Interviewer: The target is a cupin domain-containing protein from Actinomycetes: MVGSPTADDSTGVVVRRPGEGAATWAMGSLFEHLVGAEETDGLLGVSLVTQPPGIATPLHRHTHEAEAFLVLEGHVSYRAGDETYELDDGCFIWLPRSVPHAFRIRGTSPARFVAFTAPGGLMGLYDEVGIPARERRLPGADGLAPEEELPRWGEVGPRYGLEVVGPGIPE

The starting minibinder is: MKKLSNWQKWVMYVLIRQLIIQMKENGSEEEKKRAKKQLKQFKKSVDDDDEYFMEMYDELLKMIKD

The predicted pose of the binder on its target:
Amino acid sequence: MVGSPTADDSTGVVVRRPGEGAATWAMGSLFEHLVGAEETDGLLGVSLVTQPPGIATPLHRHTHEAEAFLVLEGHVSYRAGDETYELDDGCFIWLPRSVPHAFRIRGTSPARFVAFTAPGGLMGLYDEVGIPARERRLPGADGLAPEEELPRWGEVGPRYGLEVVGPGIPE
Amino acid sequence: MKKLSNWQKWVMYVLIRQLIIQMKENGSEEEKKRAKKQLKQFKKSVDDDDEYFMEMYDELLKMIKD
Repeated sequence: MVGSPTADDSTGVVVRRPGEGAATWAMGSLFEHLVGAEETDGLLGVSLVTQPPGIATPLHRHTHEAEAFLVLEGHVSYRAGDETYELDDGCFIWLPRSVPHAFRIRGTSPARFVAFTAPGGLMGLYDEVGIPARERRLPGADGLAPEEELPRWGEVGPRYGLEVVGPGIPE
Repeated sequence: MKKLSNWQKWVMYVLIRQLIIQMKENGSEEEKKRAKKQLKQFKKSVDDDDEYFMEMYDELLKMIKD
């Protein structure tokens, strides 16, 4: 049974071991939630994210949250403001609220990174547009089809302050 | 054809890309038809002068032909 076991509530401490917590498929990606807004009084959201190689976001910004990313495995080009950074294992980037950014997954293997949001609301977006992951891997044919997922983005996305502001990082 | 936001266009690109990869791995004629249909819908959602999304379309077209 895949679930979201609660930690000991007497102190508010949350522990996640490998494979614990809720997991979501959205945007061809896997989001494994470690803590969310409900557990942190809205202060912070943290997820492990796995994304396939070759995928590149447009230039976008989040008007509600600051974000940070710690690369665990892979090579990611990140554009933030006017600069582009090449980040690999162990690299960290902090993105203030509303700073335009984009990334491109380089190489031939998926990238894995820890995503932080402050405050913790953004991860709910992926849960609303996606589905519970059936396994802790990237979605395959068992993920949502475009005609299923795209309407959800149209309905839900505007509520989360996500704005596309330009093209992403070129190849 | 329903107008997609730019973020929706990008999500569509990502999902079609994965569909093409799966089609090639499985060799399914139904997946091939579906990938081609989705790619045509993607092309209709992209303005012809939008170089960014047209590059995504061109990539997907090349992938489906390889």

Designer: Every structure and outcome here is a computed prediction, not a measurement.

Interviewer: Does I21Y+Q38E weaken or strengthen the binder's association with the target?

Designer: The binder's I21, in helix 1, has no steady contact, while its Q38, in helix 2, touches target P146 and hydrogen-bonds to E147. The pair weakens predicted binding. Y21 reaches target P53, but E38 puts a negative charge beside target E147, and repulsion may outweigh the gain. The starting design stays as the base.

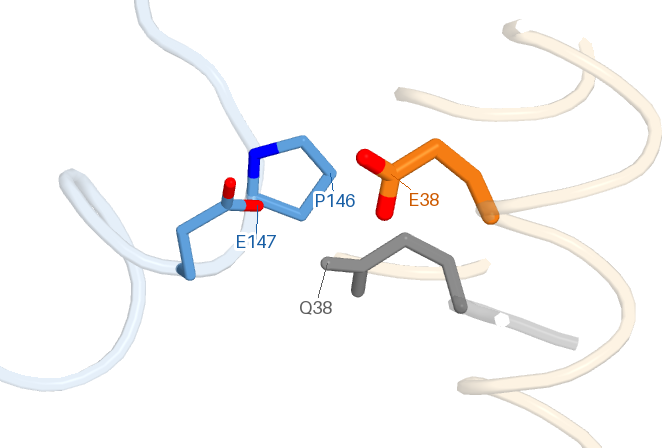
Q38E beside target P146 and E147, with the old side chain gray, the new one orange and target residues blue. Throughout, dashed lines are the polar contacts of just the one model drawn; some don't hold up in repeat predictions, and the text doesn't count them.

Interviewer: Is Q8M+R17M an upgrade?

Designer: Both sit in helix 1 and hydrogen-bond to the target backbone, Q8 at L150 and R17 at P53. It's a large predicted downgrade, with no reliable bound arrangement. Methionine's side chain cannot replace those bonds, which may be why.

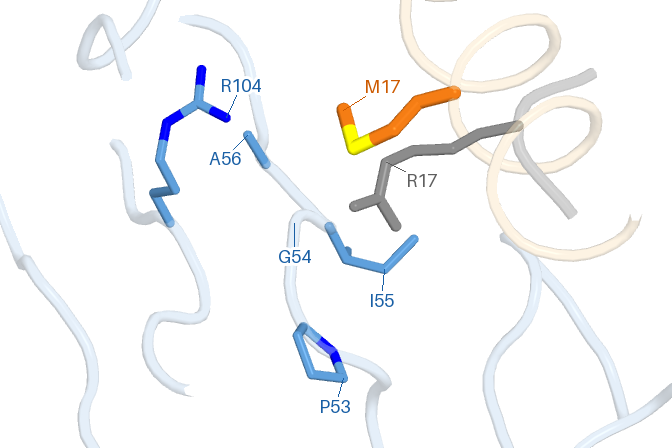
R17M with target P53, G54 and I55.

Interviewer: Tell me whether L15Q+R34F gains or loses affinity.

Designer: L15, in helix 1, rests against target M27, P146 and E149; R34, in helix 2, only grazes target A145 to E147. Predicted affinity falls sharply, and the binder's placement becomes uncertain. Polar glutamine may suit that largely greasy patch poorly, though R34F could share the blame.

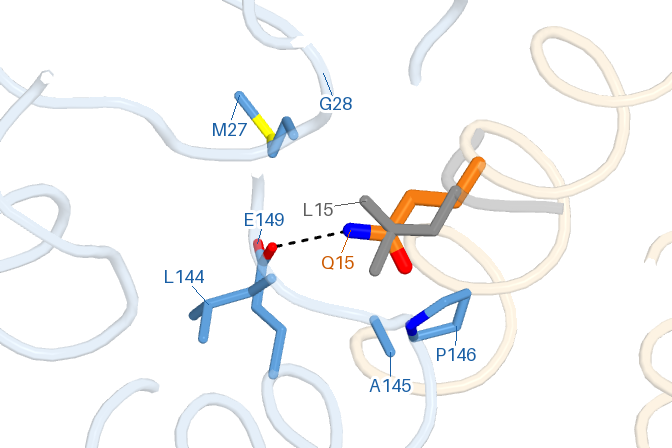
L15Q with target M27, P146 and E149.

Interviewer: Would ordering W7Y+M12E give me a better binder?

Designer: On helix 1, W7 nestles among target P58, H60, W153, L162 and V164, and M12 touches target L150. Expect a much worse binder. No dependable complex emerges, but a smaller ring and a charge beside leucine plausibly both erode hydrophobic packing.

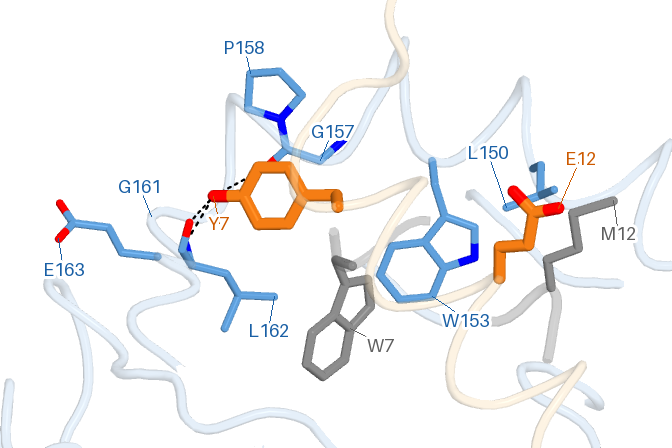
W7Y+M12E with target L150, W153 and L162.

Interviewer: Does R17V+Q38R leave binding unchanged?

Designer: R17 hydrogen-bonds to target P53, and Q38 to target E147. Predicted binding goes far down, without a trustworthy pose. Arginine might seem a natural partner for target E147, but any attraction apparently fails to rescue this pair.

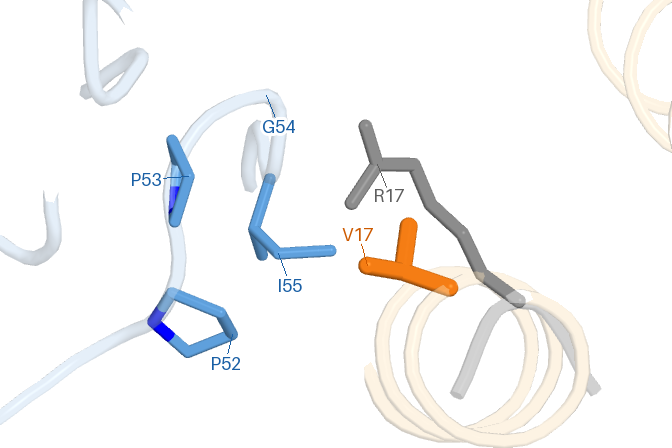
R17V laid onto the earlier design's pose, with target P53 and G54.

Interviewer: Does L19I+I21Y+K65L weaken or strengthen the association?

Designer: L19 and I21 in helix 1 and K65 in helix 3 all lack steady target contacts. The modelled association weakens. I19 now meets target P146, Y21 meets target P53, and binder V14 picks up target M27, while L65 stays clear. Those added contacts don't explain the loss.

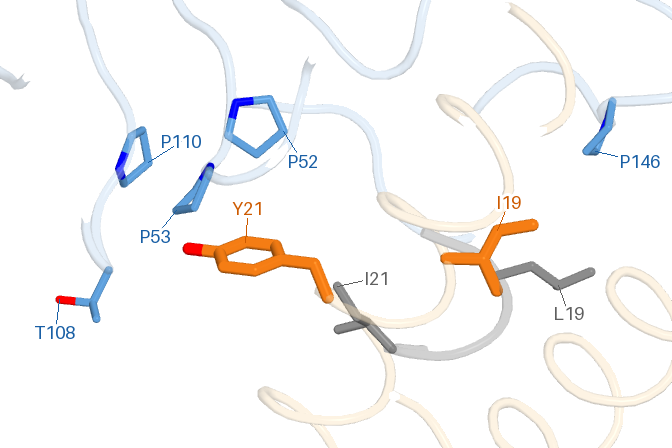
L19I+I21Y with target P52, P53 and P146.

Interviewer: Is L15F+Q22M an upgrade over the best design so far?

Designer: L15 sits by target M27 and P146, and Q22, further along helix 1, hydrogen-bonds to the backbone of target G140 and A141. It's a steep predicted downgrade, with no settled placement. Phenylalanine may be too bulky, and methionine gives up glutamine's bonding amide.

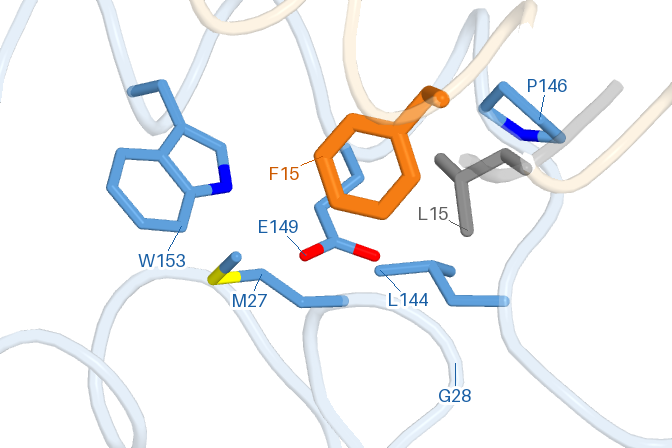
L15F with target M27, P146 and E149.

Interviewer: Does L15V+R17E+Q22L gain or lose affinity?

Designer: L15 touches target M27, while R17 and Q22 bond to target loops at P53, G140 and A141. It loses much of its predicted affinity, and the pose is unresolved. Valine's shorter reach and the removal of hydrogen-bond donors are both plausible causes.

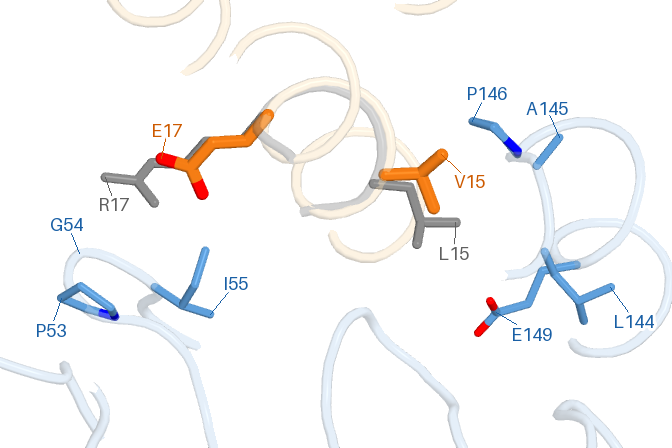
L15V+R17E laid onto the earlier design's pose, with target P53, P146 and E149.

Interviewer: Would W7L+W10T+V14S give me a better binder?

Designer: Along helix 1, W7 fills the site around target W153, W10 covers target M27 and A56 to P58 while bonding to A56's backbone, and V14 touches target I55. The prediction is a worse binder. L7 loses target P58 and H60, T10 keeps only target P58, and S14 takes over the backbone bond. That bond probably cannot repay the lost aromatic surface.

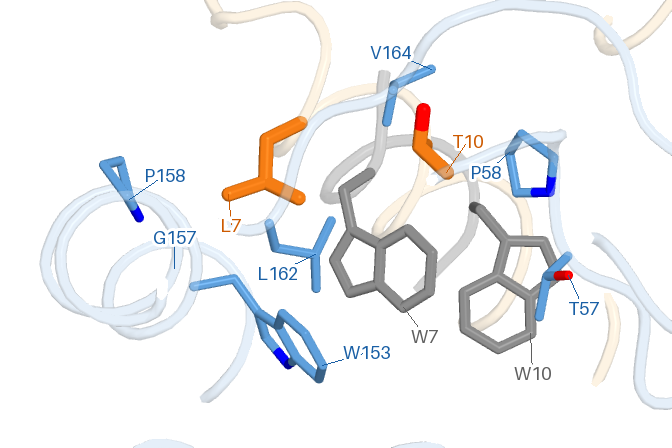
W7L+W10T with target P58, W153, L162 and V164.

Interviewer: Does N6R+V14R+R17I leave binding unchanged?

Designer: These helix 1 residues contact target V164, I55 and P53, respectively. Computed binding drops heavily, with no convincing complex. Arginine may crowd position 14, and isoleucine cannot keep R17's hydrogen bond.

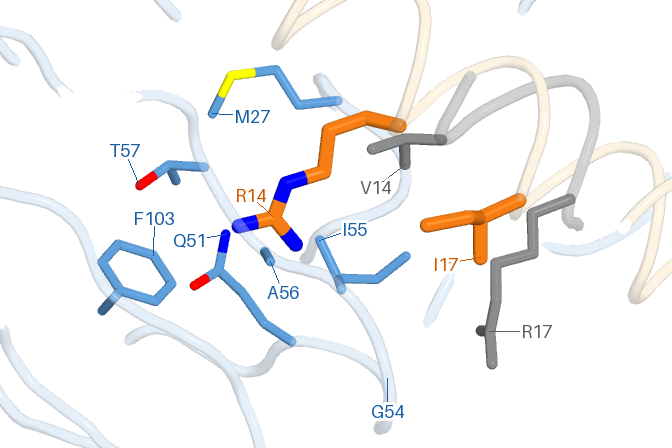
V14R+R17I laid onto the earlier design's pose, with target M27, G54 and I55.

Interviewer: Does L4Q+R34H weaken or strengthen the association?

Designer: L4, in the binder's opening loop, leans on target L150, and R34 just brushes target A145 to E147. The predicted association weakens greatly, leaving the pose in doubt. Lost hydrophobic cover for target L150 could contribute, but neither change is isolated.

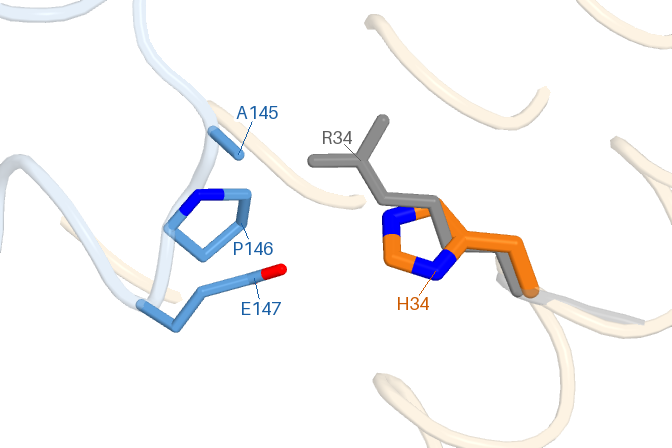
R34H laid onto the earlier design's pose, with target A145, P146 and E147.

Interviewer: Is W10L+V14S+Y52H an upgrade?

Designer: W10 and V14 cover the target loop from I55 to P58, and Y52, in helix 3, meets target P58, P167 and G168. It's a major predicted downgrade, without a reliable placement. Shrinking all three may leave that surface poorly covered.

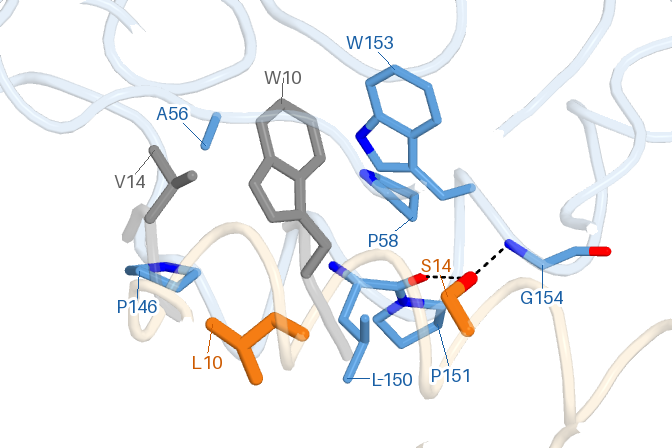
W10L+V14S with target A56, P58 and W153.

Interviewer: Tell me whether L15F+Q18N gains or loses affinity.

Designer: L15 lies against target M27, P146 and E149, and Q18, a helical turn away, touches target P52. Predicted affinity drops a long way, and the pose is uncertain. Both rounds with F15 fare badly, suggesting a rigid ring fits poorly, though each includes another change.

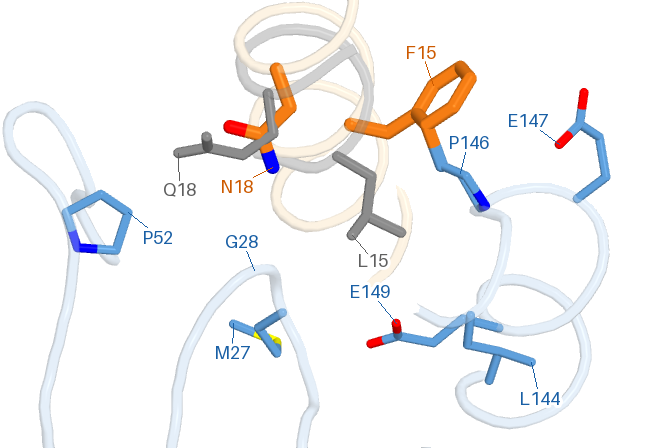
L15F+Q18N with target M27, P52 and P146.

Interviewer: Would ordering W7Y+Q22L get me a better binder?

Designer: W7 occupies the site by target H60 and W153, and Q22 bonds to target G140 and A141. Expect a worse binder, with no clear bound arrangement. Tyrosine may fill the site less fully, and leucine cannot make glutamine's bonds.

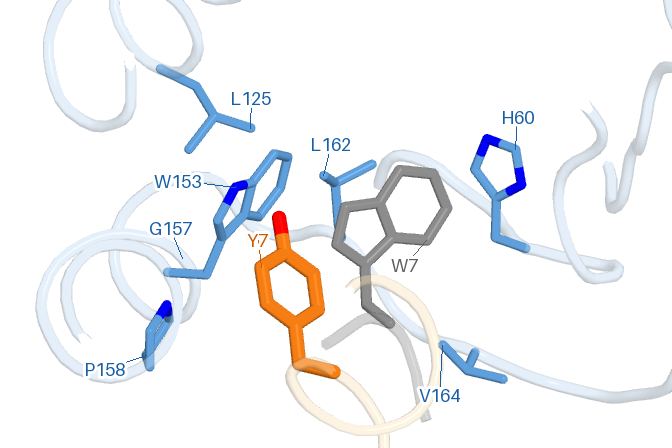
W7Y with target H60, W153, L162 and V164.

Interviewer: Does V14A+L15G+E31N leave binding unchanged?

Designer: V14 touches target I55, L15 meets target M27 and P146, and E31, in helix 2, skims target A141. Predicted binding goes far down, with no dependable pose. Alanine and glycine probably strip away packing, and glycine may also loosen the helix.

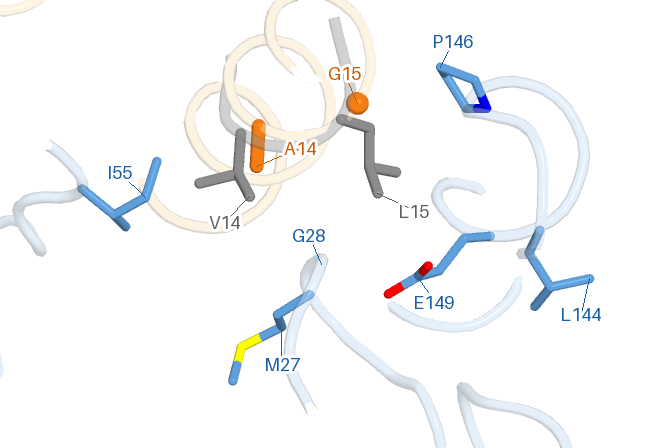
V14A+L15G laid onto the earlier design's pose, with target M27, I55 and P146.

Interviewer: Does V14N+L15M+Q18S weaken or strengthen the association?

Designer: In the starting design, still the best so far, V14 touches target I55, L15 touches target M27, P146 and E149, and Q18 touches target P52. The predicted association strengthens greatly, and all three changes carry forward.

N14 lies against target M27 and I55 and hydrogen-bonds to the backbone of A56, a bond that binder W10 gives up. M15 keeps leucine's partners, and S18 bonds to the backbone of target G28. Small polar side chains seem to suit these exposed loop backbones, while flexible methionine may ease the fit. No single change can claim the credit.

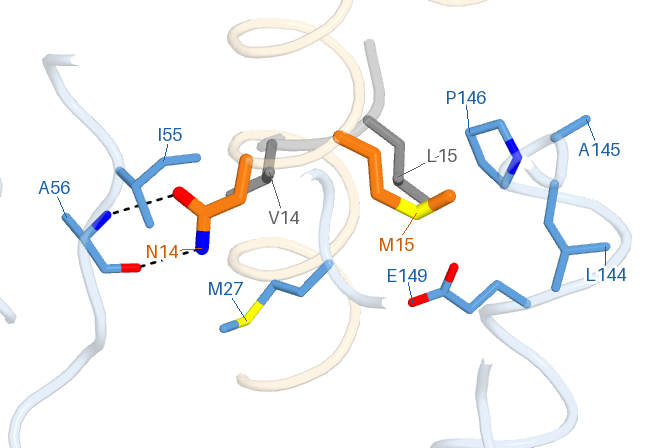
V14N+L15M with target M27, I55, A56 and P146.

Interviewer: Is Y13F+E31L+R34Y an upgrade over that design?

Designer: There, Y13 in helix 1 hydrogen-bonds to target R104, and both E31 and R34 bond to the backbone of target A141. It's a predicted downgrade, so these changes are dropped. F13 and L31 make only glancing contact, and Y34 rests on target A141 without bonding. The lost hydrogen bonds likely outweigh the gains, which include a salt bridge from binder E59 to target R104.

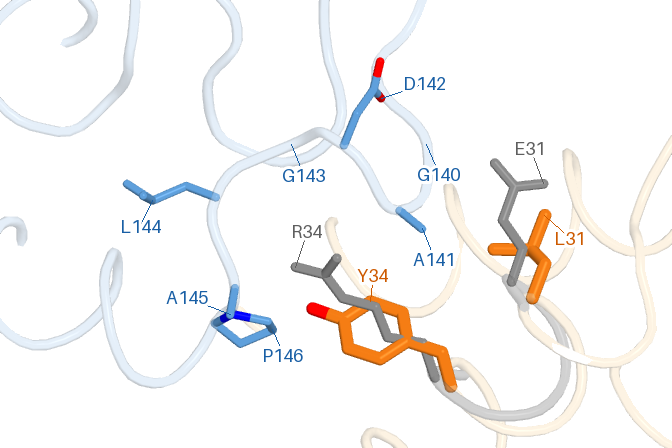
E31L+R34Y with target G140, A141 and G143.

Interviewer: Does I21Y+Q38E gain or lose affinity on this background?

Designer: Here I21 already touches target P53, and Q38 touches target P146 without bonding to E147. It gains predicted affinity, and both changes are kept. Y21 spreads across target P52, P53, P110 and L138, E38 stays on target P146, and binder Q22 bonds to the backbone of target L138 and P139.

The same pair loses in the first round. The likely difference is that tyrosine now finds a broader surface, while position 38 has no hydrogen bond to forfeit.

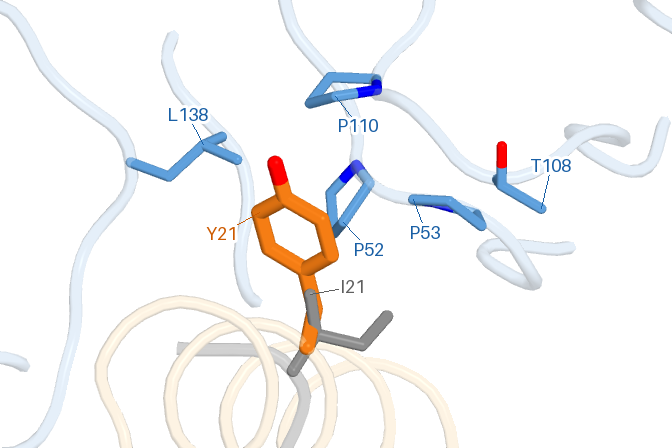
I21Y with target P52, P53, P110 and L138.

Interviewer: Would ordering N14I+M15L give me a better binder than I have now?

Designer: N14 bonds to the backbone of target A56, and M15 contacts target M27, A145, P146 and E149. The prediction is a far worse binder. I14 touches target A56 without bonding, L15 misses target A145, and binder Q8 loses its bond to target L150. Hydrophobic contact apparently cannot replace those bonds, although methionine's reach may matter too.

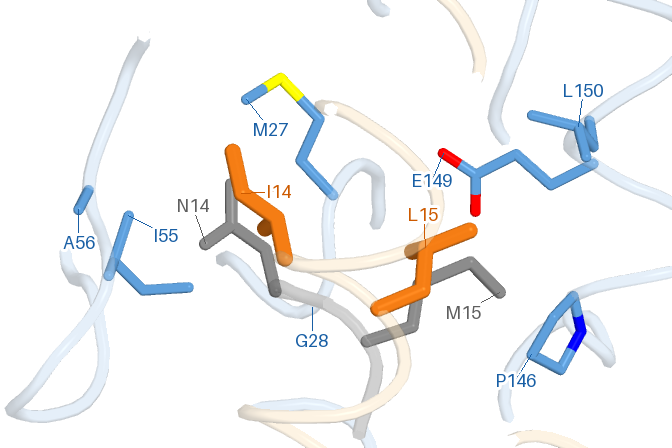
N14I+M15L with target M27, I55, A56 and P146.

Interviewer: Which design is best overall?

Designer: The one carrying V14N+L15M+Q18S+I21Y+Q38E, with a confidently modelled interface and far better predicted binding than the start: MKKLSNWQKWVMYNMIRSLIYQMKENGSEEEKKRAKKELKQFKKSVDDDDEYFMEMYDELLKMIKD

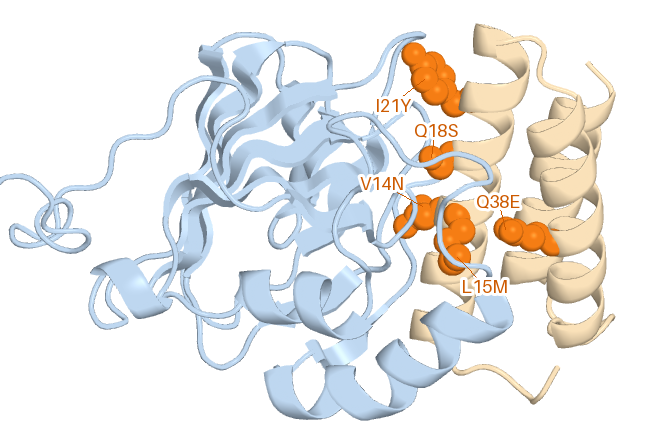
The whole final complex, with the target pale blue, the binder pale orange and side chains that differ from the start as orange spheres.

Interviewer: What does this target want from a binder?

Designer: The predictions favor a helix that combines hydrophobic packing with hydrogen bonds to the target's backbone. On the binder, that means tryptophans at 7 and 10 for the surface around target P58 and W153, and nonpolar residues at 4, 11 and 12 over target L150. It also means flexible methionine at 15 between target M27 and P146 and, once N14, M15 and S18 are present, tyrosine at 21 against the target's prolines.

For hydrogen bonds, they favor small polar residues at binder positions 14 and 18, glutamines at 8 and 22, Y13 facing target R104, and E31 and R34 along the target's A141 loop. They disfavor shrinking the tryptophans, making position 15 aromatic, polar or small, and trading bonding side chains for greasy ones. Since the changes come in groups, each preference is an inference, and it may depend on the neighboring residues.